# A minibinder against 3-hydroxyisobutyrate dehydrogenase from Actinomycetes

Target sequence: MLTVGLVGVGDMGAQMLPRLLDAGFEVTAFDTDPDRLRSAAQVGARPADSAARAAAASDVVLSVVMSQDIPAAHYGEHGVLAGLGPASVLVVCSTTTPGIVADLQAQAGPHALLVDAPIVGGVRYAREGTVTFLAGGSTDAVDRADPVLSVLGKVERVGPYGSGVAYKLITNAFVMAAEVGLREALDLTDILGGDYGTALRLFGLGPMAAVTARALDPSNPRPLRASAEDFDTLLSVVEDPDLLPICAAGRDRLWAAVDAETGFEPEFIDLTRRTTARPPYRAT

Starting binder: MKLEEVFPKEDLEIYKVAYEWAEEAGDEEVIEGVLKYVVKRYEAYSGKELSEEDAEELIEEFKEYVKQ

Here is the predicted structure of the unmutated complex.
């Protein structure tokens, strides 16, 4: 049975871990947060002192960290790359840029087996084993990772290494723009004196039904901050931001919603609230 | 009702729509998610942390609100 390293046991990694253990994999976990690492150990993971140690124990390493954490998690004496064995495969599950994953390959060396496989689906899908990995990599690298990834969801092979993160940004551009568009349609509903319940039901009858259903489903949460950061990520790869004006406006709208809320971290369902980021249309 | 003293009415309407859609679909996980989210936002708006008993009472009040 393959051994698995799990670097990052935040929201997503914590949902993956029970499934990996239930499939019979030996899992070595690392996280910089000692409470997360302790929780992982309590469910059956072997805690590691570093990402390097987790990688050294493992045939397949899953890196489930935020884009900004990739350098700290992978580079240096204690990072994944220092422990990665020559026959081991590293799977980067982060939503990040082609440039960042190219740097990972450059640092790891030309013979290191790397896969970029960002995740489509939220923490609920990870718990259920129904996420989709957008896998970029050589046939050999993806084949080595596939037995582990297939426990967690579907493996959609989208091209050579780097293609996974590229297609995640492409799909995010459309999906997240549609999500912000739903908010703007509700703003128009306010301007025209319409009823939000009626508008949302009509959205659910048309081509935006899946976006509308997701907006109304807090059981699979999408923090608005994460979406706003993902917009920042996809816009960072565009030399001329005027090419993606809908994405740029959407990023600004989401950051406005995040920055306006002081009492809690807003989620996608909060984007449908009349009070989010704007005062409601004048009510009597 | 406690709900209308704490929630803006427009927010309650969104949670009602979400609940009704989940019920019509028979999606128990989404139903539970909406109910938990109502409790979470009540706590945020009121500044209170609810006991399990008080949270269950709030959920029943919300379910009655939806039936209107």
């Amino acid at each position: 049975m393959l051994t698995v390293g799990l670097v990052g046991v935040g929201d997503m990694g914590a949902q993956m871990l029970p499934r990996l253990l239930d499939a019979g994999f030996e899992v070595t976990a690392f996280d910089t947060d000692p409470d997360r690492l302790r929780s992982a150990a309590q469910v059956g993971a072997r805690p590691a002192d570093s990402a390097a140690r987790a990688a050294a124990a493992s045939d397949v390493v899953l890196s489930v960290v935020m884009s900004q954490d990739i350098p700290a998690a992978h580079y240096g004496e204690h990072g994944v790359l220092a422990g990665l064995g020559p026959a081991s495969v590293l799977v980067v599950c982060s939503t990040t840029t082609p440039g960042i994953v190219a740097d990972l390959q450059a640092q790891a060396g030309p013979h290191a087996l790397l896969v970029d496989a960002p995740i489509v689906g939220g923490v609920r899908y990870a718990r259920e084993g129904t996420v989709t990995f957008l896998a970029g990599g050589s046939t050999d690298a993806v084949d080595r990772a596939d037995p582990v990834l297939s426990v967690l969801g579907k493996v959609e092979r989208v091209g050579p290494y780097g293609s996974g993160v590229a297609y995640k940004l492409i799909t995010n551009a459309f999906v997240m723009a549609a999500e912000v568009g739903l908010r703007e349609a509700l703003d128009l509903t306010d301007i025209l004196g319409g009823d939000y319940g009626t508008a949302l039901r009509l959205f659910g009858l048309g081509p935006m039904a899946a976006v509308t259903a997701r907006a109304l489903d807090p059981s699979n949460p999408r923090p608005l901050r994460a979406s706003a950061e993902d917009f920042d990520t996809l816009l960072s790869v565009v030399e001329d931001p005027d090419l993606l004006p809908i994405c740029a406006a959407g990023r600004d709208r989401l950051w406005a919603a995040v920055d306006a809320e002081t009492g809690f971290e807003p989620e996608f369902i909060d984007l449908t609230r009349r009070t989010t980021a704007r005062p409601p249309y004048r009510a009597t | 009702m406690k709900l209308e003293e704490v929630f803006p009415k427009e927010d309650l309407e969104i949670y009602k729509v979400a609940y009704e859609w989940a019920e019509e679909a028979g999606d128990e996980e989404v139903i539970e998610g909406v109910l938990k989210y109502v409790v979470k936002r009540y706590e945020a708006y009121s500044g209170k942390e609810l006991s399990e008993e008080d949270a269950e009472e709030l959920i029943e009040e919300f379910k009655e609100y939806v039936k209107q």

Nothing here was measured: all structures and effects on binding were predicted by a model.

## Design 1: Ala18→Phe and Lys40→Phe

Carrying Ala18→Phe and Lys40→Phe, the binder was predicted to bind far less readily than its parent, the starting sequence. Ala18, in the binder's first helix, had rested against the target's Leu216, while Lys40, in the second, had formed a salt bridge with the target's Glu267. Neither phenylalanine could be placed reliably, so the cause remained uncertain. Both were discarded.

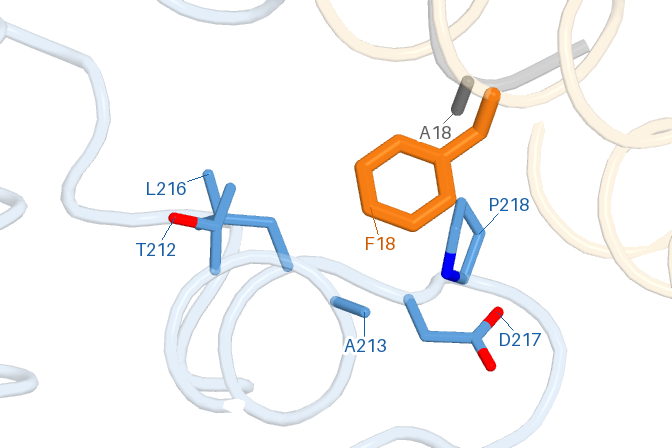
Ala18→Phe near the target's Leu216 and Pro218, with the old side chain gray, the new one orange and target residues blue. These views use one predicted model apiece and draw its polar contacts as dashes; the text counts only contacts that most of the models share.

## Design 2: Glu10→Asn and Asp11→Gln

Glu10→Asn and Asp11→Gln, both in the first helix, helped predicted binding. Glu10 had lain against the target's Arg274, and Asp11 had paired with its Arg273. Asn10 instead hydrogen-bonded to the target's Asp190 and leaned on Tyr196, while Gln11 hydrogen-bonded to the target backbone at Ile269 and Leu271. Neutral amides can donate hydrogen bonds as carboxylates cannot, which may explain the gain. This design became the parent.

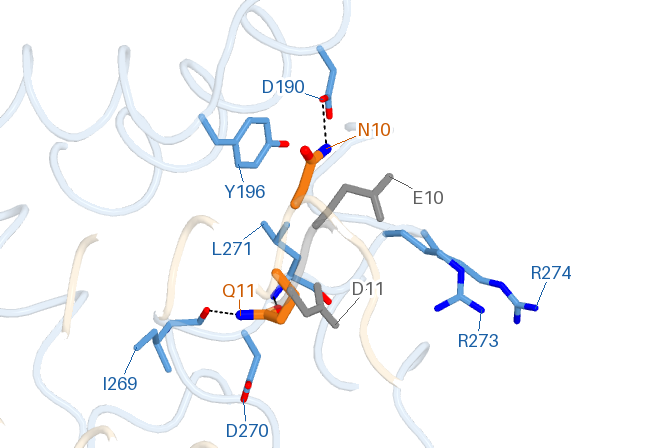
Glu10→Asn and Asp11→Gln with the target's Asp190, Tyr196, Ile269, Leu271 and Arg273.

## Design 3: Tyr45→Phe

After Tyr45→Phe, the binder showed a loss in computed affinity. Either ring, on the second helix, sat against the target's Phe264, and the tyrosine's original hydrogen bond to the target's Arg273 had already gone in the parent. The contacts therefore did not explain why removing the hydroxyl mattered. Tyr45 stayed.

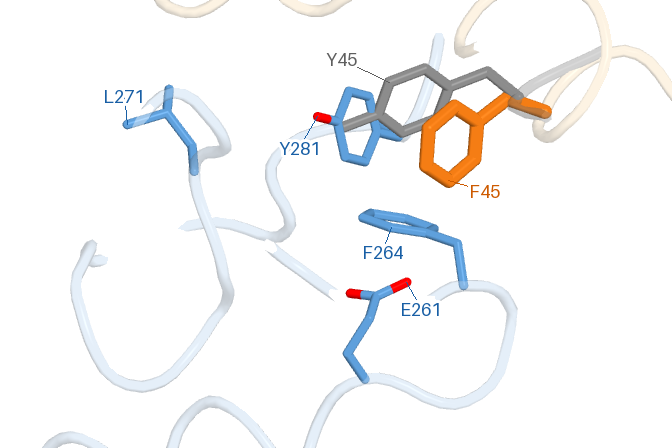
Tyr45→Phe beside the target's Phe264 and Tyr281.

## Design 4: Ile14→Thr and Val30→Trp

With Ile14→Thr and Val30→Trp, predicted affinity rose. In the first helix, Thr14 kept the isoleucine's contact with the target's Leu271 and exchanged Tyr196 for Leu200. In the second, Val30 had reached only the target's Asp217, whereas Trp30 also covered Ala213 and Leu216 and hydrogen-bonded to the Leu216 backbone. An indole offers both a broad nonpolar face and a donor, plausibly suiting this patch, although neither replacement was tested alone. Both entered the parent.

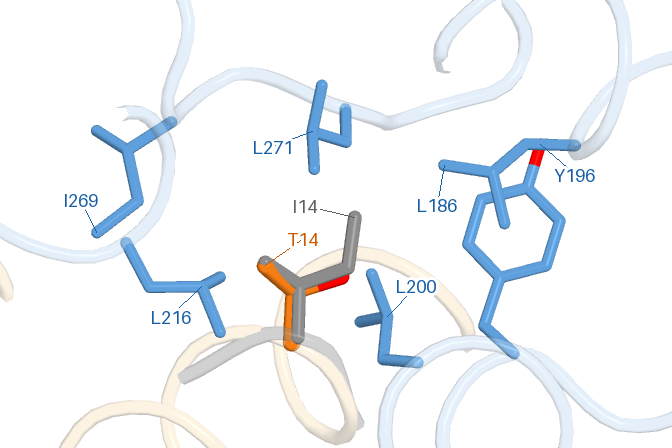
Ile14→Thr among the target's Tyr196, Leu200 and Leu271.

## Design 5: Thr14→Phe and Trp21→Ser

Thr14→Phe with Trp21→Ser gave a large predicted loss. Phe14 added the target's Leu186, Ala215, Leu216 and Ile269 to the threonine's partners. Further along the first helix, however, Trp21 had spread over the target's Gly204, Thr212, Ala213 and Leu216, and serine merely grazed Leu216. Uncovering that surface may have outweighed the new packing, or the phenylalanine may itself have been too large. The parent was retained.

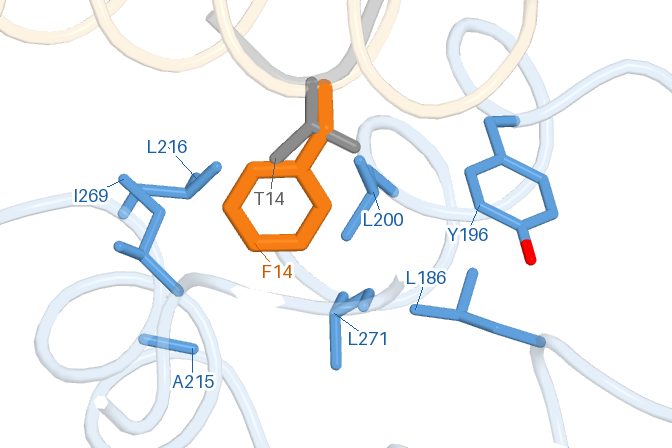
Thr14→Phe with the target's Leu186, Leu200, Leu216, Ile269 and Leu271.

## Design 6: Ala18→Met and Ala44→Ile

Incorporating Ala18→Met and Ala44→Ile reduced modelled affinity. Met18 extended beyond the target's Leu216 to Pro218 and Ile269, while Ile44, on the second helix, met the target's Phe264 just as alanine had. Meanwhile the binder's Thr14 and Tyr15 lost hold of the target's Leu271 and Ile269, respectively, suggesting that added bulk displaced its neighbours. Neither replacement was kept.

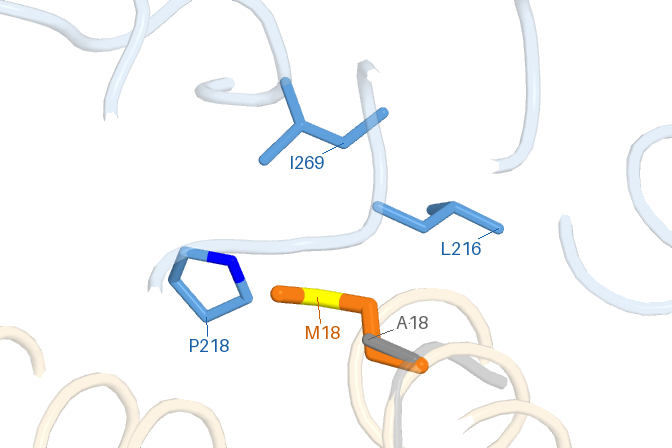
Ala18→Met against the target's Leu216, Pro218 and Ile269.

## Design 7: Ala18→Leu and Glu29→Phe

Bearing Ala18→Leu and Glu29→Phe, the binder was expected to bind less readily. Leu18 reached the target's Ile269 as well as Leu216, but the binder's Trp21 slipped off the target's Ala213 and Leu216. In the second helix, Phe29 still lay against the target's Arg124, without the glutamate's salt bridges to Arg124 and Arg127. Either disturbance could have been responsible, and the parent stood.

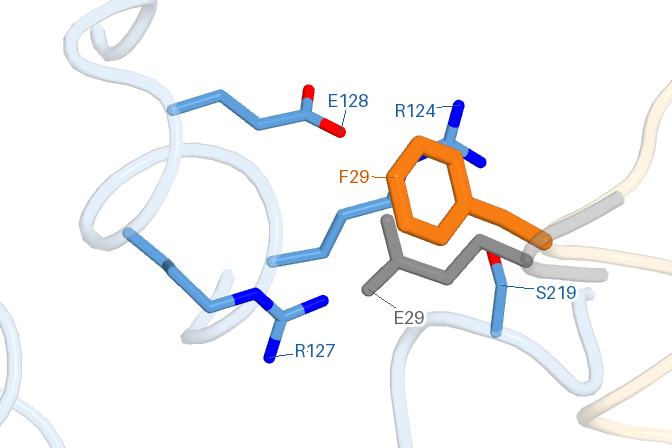
Glu29→Phe facing the target's Arg124, Arg127 and Glu128.

## Design 8: Asp27→Tyr and Glu29→Lys

Asp27→Tyr and Glu29→Lys together hindered predicted binding. Asp27, in the loop between the binder's helices, had formed a salt bridge with the target's Arg124, whereas tyrosine found no stable partner. Lys29 gave up the glutamate's bridges and brought positive charge near the target's Arg127. Attraction to this basic patch had probably turned into repulsion. Both acids were retained.

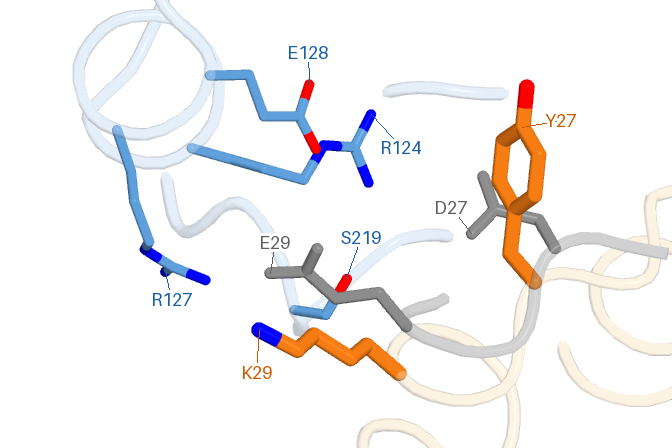
Asp27→Tyr and Glu29→Lys near the target's Arg124, Arg127 and Glu128.

## Design 9: Glu29→Phe and Ala44→Leu

After Glu29→Phe and Ala44→Leu, computed affinity roughly matched the parent's. Phe29 only brushed the target's arginine patch, and Leu44 kept the alanine's contact with the target's Phe264. Unless the replacements offset each other, the salt bridges of Glu29 were worth little, perhaps because the glutamate also sat near the target's Glu128. That made Leu18 the likelier source of the loss in design 7. The parent was unchanged.

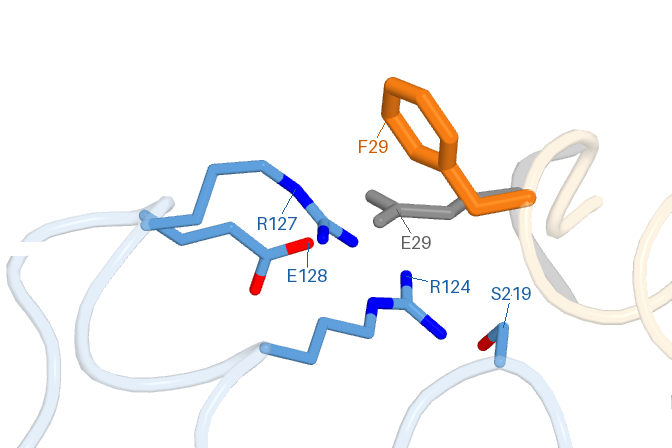
Glu29→Phe beside the target's Arg124, Arg127, Glu128 and Ser219.

## Design 10: Asn10→Phe and Glu29→Lys

With Asn10→Phe and Glu29→Lys, predicted affinity fell. Phe10 lay against the target's Tyr196 and Thr272 but could not supply the asparagine's hydrogen bond to Asp190. Lys29 touched the target's Arg124 without forming the former salt bridges. Both replacements removed polar pairings, so the cost could not be assigned to either, and both were dropped.

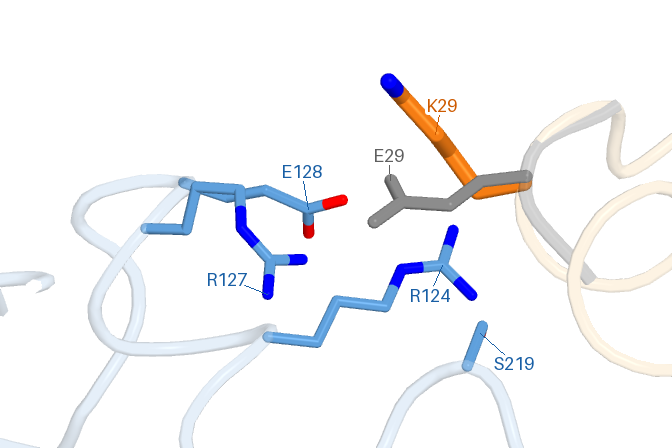
Glu29→Lys with the target's Arg124, Arg127 and Glu128.

## Design 11: Tyr37→Thr

Tyr37→Thr, alone in the second helix, produced a predicted gain. Tyrosine had contacted the target's Pro218, Glu267, Ile269 and Asp270, hydrogen-bonding to the last, while threonine touched only Pro218. The binder also lost the salt bridge from Lys40 to the target's Glu267 and a hydrogen bond from Arg41 to the target's Glu265 backbone. These losses did not explain the improvement, though the ring may have crowded the target's loop. This design became the parent.

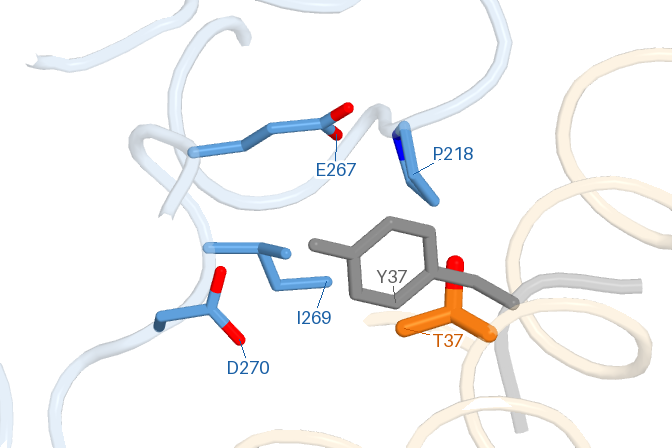
Tyr37→Thr near the target's Pro218, Glu267, Ile269 and Asp270.

## Design 12: Asn10→Arg and Ala18→Ser

Incorporating Asn10→Arg and Ala18→Ser lowered expected affinity. Arg10 formed a salt bridge with the target's Asp190 but lacked the asparagine's hydrogen bond to the Tyr196 backbone. Ser18 exchanged nonpolar contact with the target's Leu216 for a hydrogen bond to its backbone. Polar groups must shed water to pair, and these new bonds may not have repaid that cost. The parent was kept.

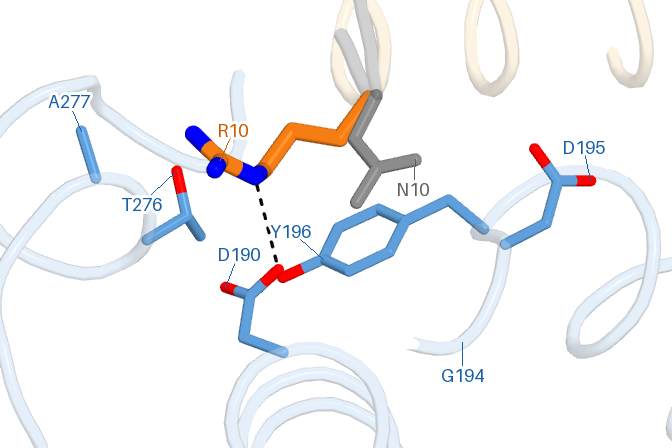
Asn10→Arg beside the target's Asp190 and Tyr196.

## Design 13: Glu29→Arg and Arg41→Leu

Given Glu29→Arg and Arg41→Leu, the binder was predicted to bind much less readily. Arg29 set a positive charge beside the target's Arg127, where glutamate had been attracted. On the second helix, Leu41 touched the target's Phe264 and Arg273 but forfeited the arginine's salt bridge to Asp270. The binder's Asn10 also lost its bond to the target's Asp190. Poorer charge matching at both replaced positions was a plausible cause, and neither change was adopted.

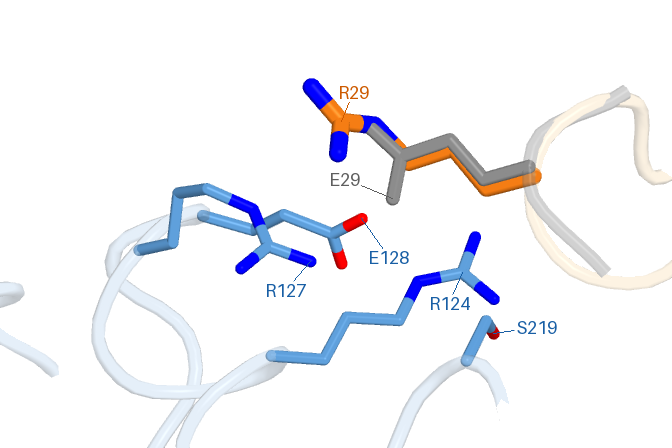
Glu29→Arg facing the target's Arg124, Arg127 and Glu128.

## Design 14: Ala18→Gln and Arg41→Glu

Ala18→Gln and Arg41→Glu severely hindered modelled binding. Gln18 stayed against the target's Leu216, but the binder's Tyr15 lost contact with the target's Ile269. Glu41 barely reached the target's Arg273, abandoning the arginine's packing on Phe264 and its bridge to Asp270. An acid seemed poorly suited to this largely acidic loop, although Gln18 may have shared the blame. Both were set aside.

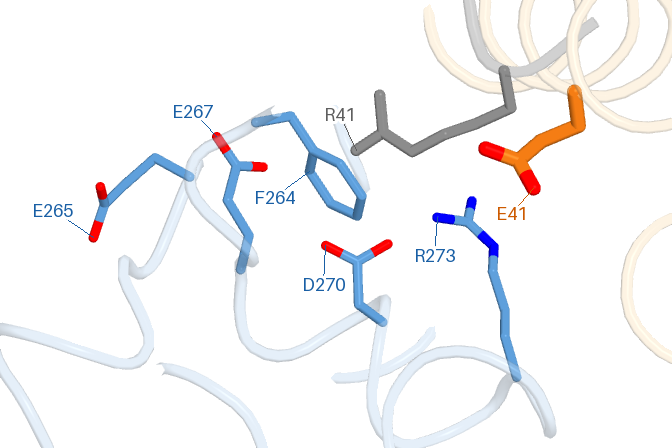
Arg41→Glu with the target's Phe264, Glu265, Asp270 and Arg273.

## Design 15: Thr14→Tyr and Thr37→Phe

After Thr14→Tyr and Thr37→Phe, the binder showed a large loss in predicted affinity. Tyr14 added the target's Leu186, Leu216 and Ile269 to its partners and hydrogen-bonded to the Ala215 backbone. Phe37 reached beyond the target's Pro218 to Glu267, Ile269 and Asp270, much as tyrosine once had. The richer contacts did not account for the result, which was consistent with crowding at one or both sites. The threonines remained.

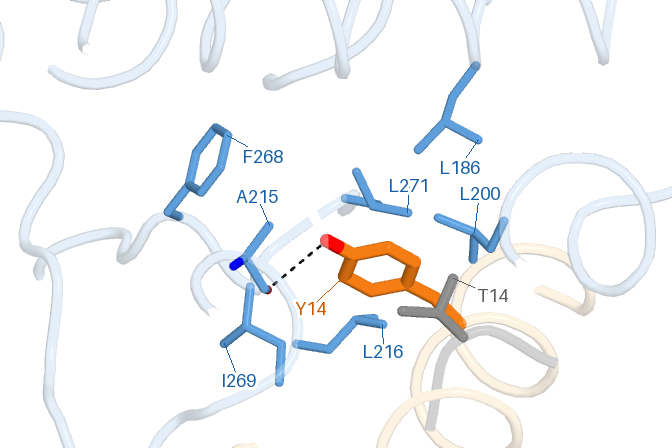
Thr14→Tyr among the target's Leu186, Leu200, Ala215, Leu216 and Leu271.

## Design 16: Ala18→Ile and Tyr45→Met

With Ala18→Ile and Tyr45→Met, computed affinity fell steeply. Ile18 gained the target's Ile269, but the binder's Trp21 lost the target's Gly204 and Leu216, echoing the shift seen with Leu18. Met45 scarcely touched the target's Arg273, whereas tyrosine had lain against Phe264 and Arg274. Both helices appeared less well seated, and the parent was retained.

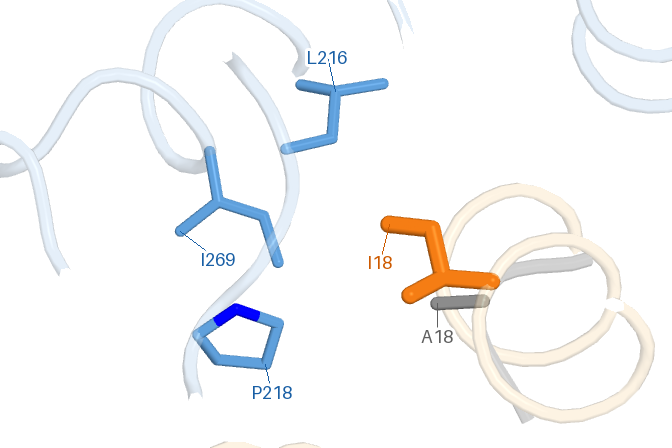
Ala18→Ile against the target's Leu216, Pro218 and Ile269.

## Design 17: Thr14→Ser and Trp21→His

Thr14→Ser with Trp21→His gave a large predicted loss. Lacking threonine's methyl group, Ser14 only skimmed the target's Leu200, Leu271 and their neighbours. His21 kept the target's Leu216 but no longer covered Gly204, Thr212 or Ala213. The smaller side chains probably left the first helix underpacked, and neither was kept.

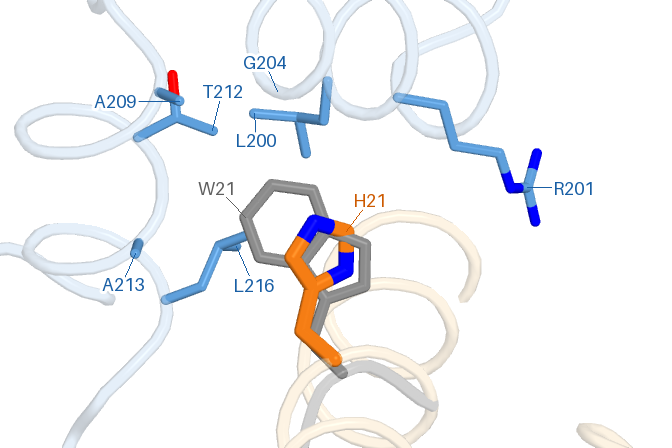
Trp21→His near the target's Gly204, Thr212, Ala213 and Leu216.

## The final binder

Design 11 was the best overall, carrying Glu10→Asn, Asp11→Gln, Ile14→Thr, Val30→Trp and Tyr37→Thr. It was predicted to bind far better than the starting sequence, with a confidently modelled interface.

Final sequence: MKLEEVFPKNQLETYKVAYEWAEEAGDEEWIEGVLKTVVKRYEAYSGKELSEEDAEELIEEFKEYVKQ

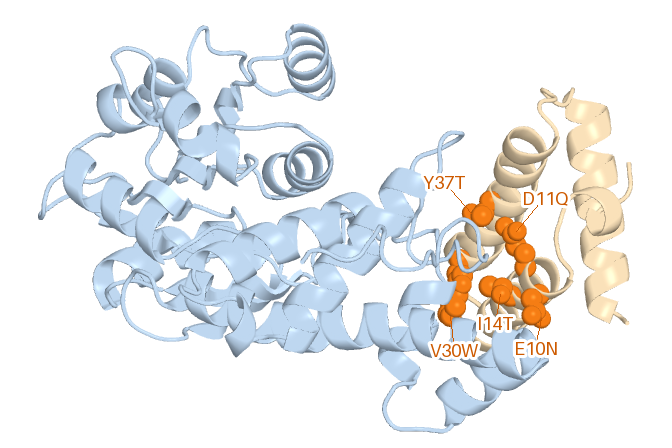
The final complex, with the target pale blue, the binder pale orange and side chains differing from the start shown as orange spheres.

## What this target wants from a binder

The predictions favored a nonpolar core around the target's Leu216, covered by the binder's Trp21 and Trp30, with Val17 and Ala18 alongside. Every design that shrank position 21 or replaced Ala18 fared worse, though each also carried another change. Threonine was favored at binder position 14, against the target's Leu200 and Leu271, and at 37, against Pro218. The preference for threonine over tyrosine at 37 was established in isolation.

Around that core, the predictions favored neutral amides at binder positions 10 and 11, with Asn10 bonding to the target's Asp190 and Tyr196. They also favored Arg41, paired with the target's Asp270, and tyrosine at 45, against its Phe264. Asp27 and Glu29 complemented the target's basic patch at Arg124 and Arg127, although Glu29 appeared replaceable by a neutral residue.

The predictions argued against positive charge at binder position 29, aromatic rings at 14 or 37, larger or polar side chains at 18, and giving up Trp21 or Arg41. Extra contacts alone were a poor guide to predicted affinity.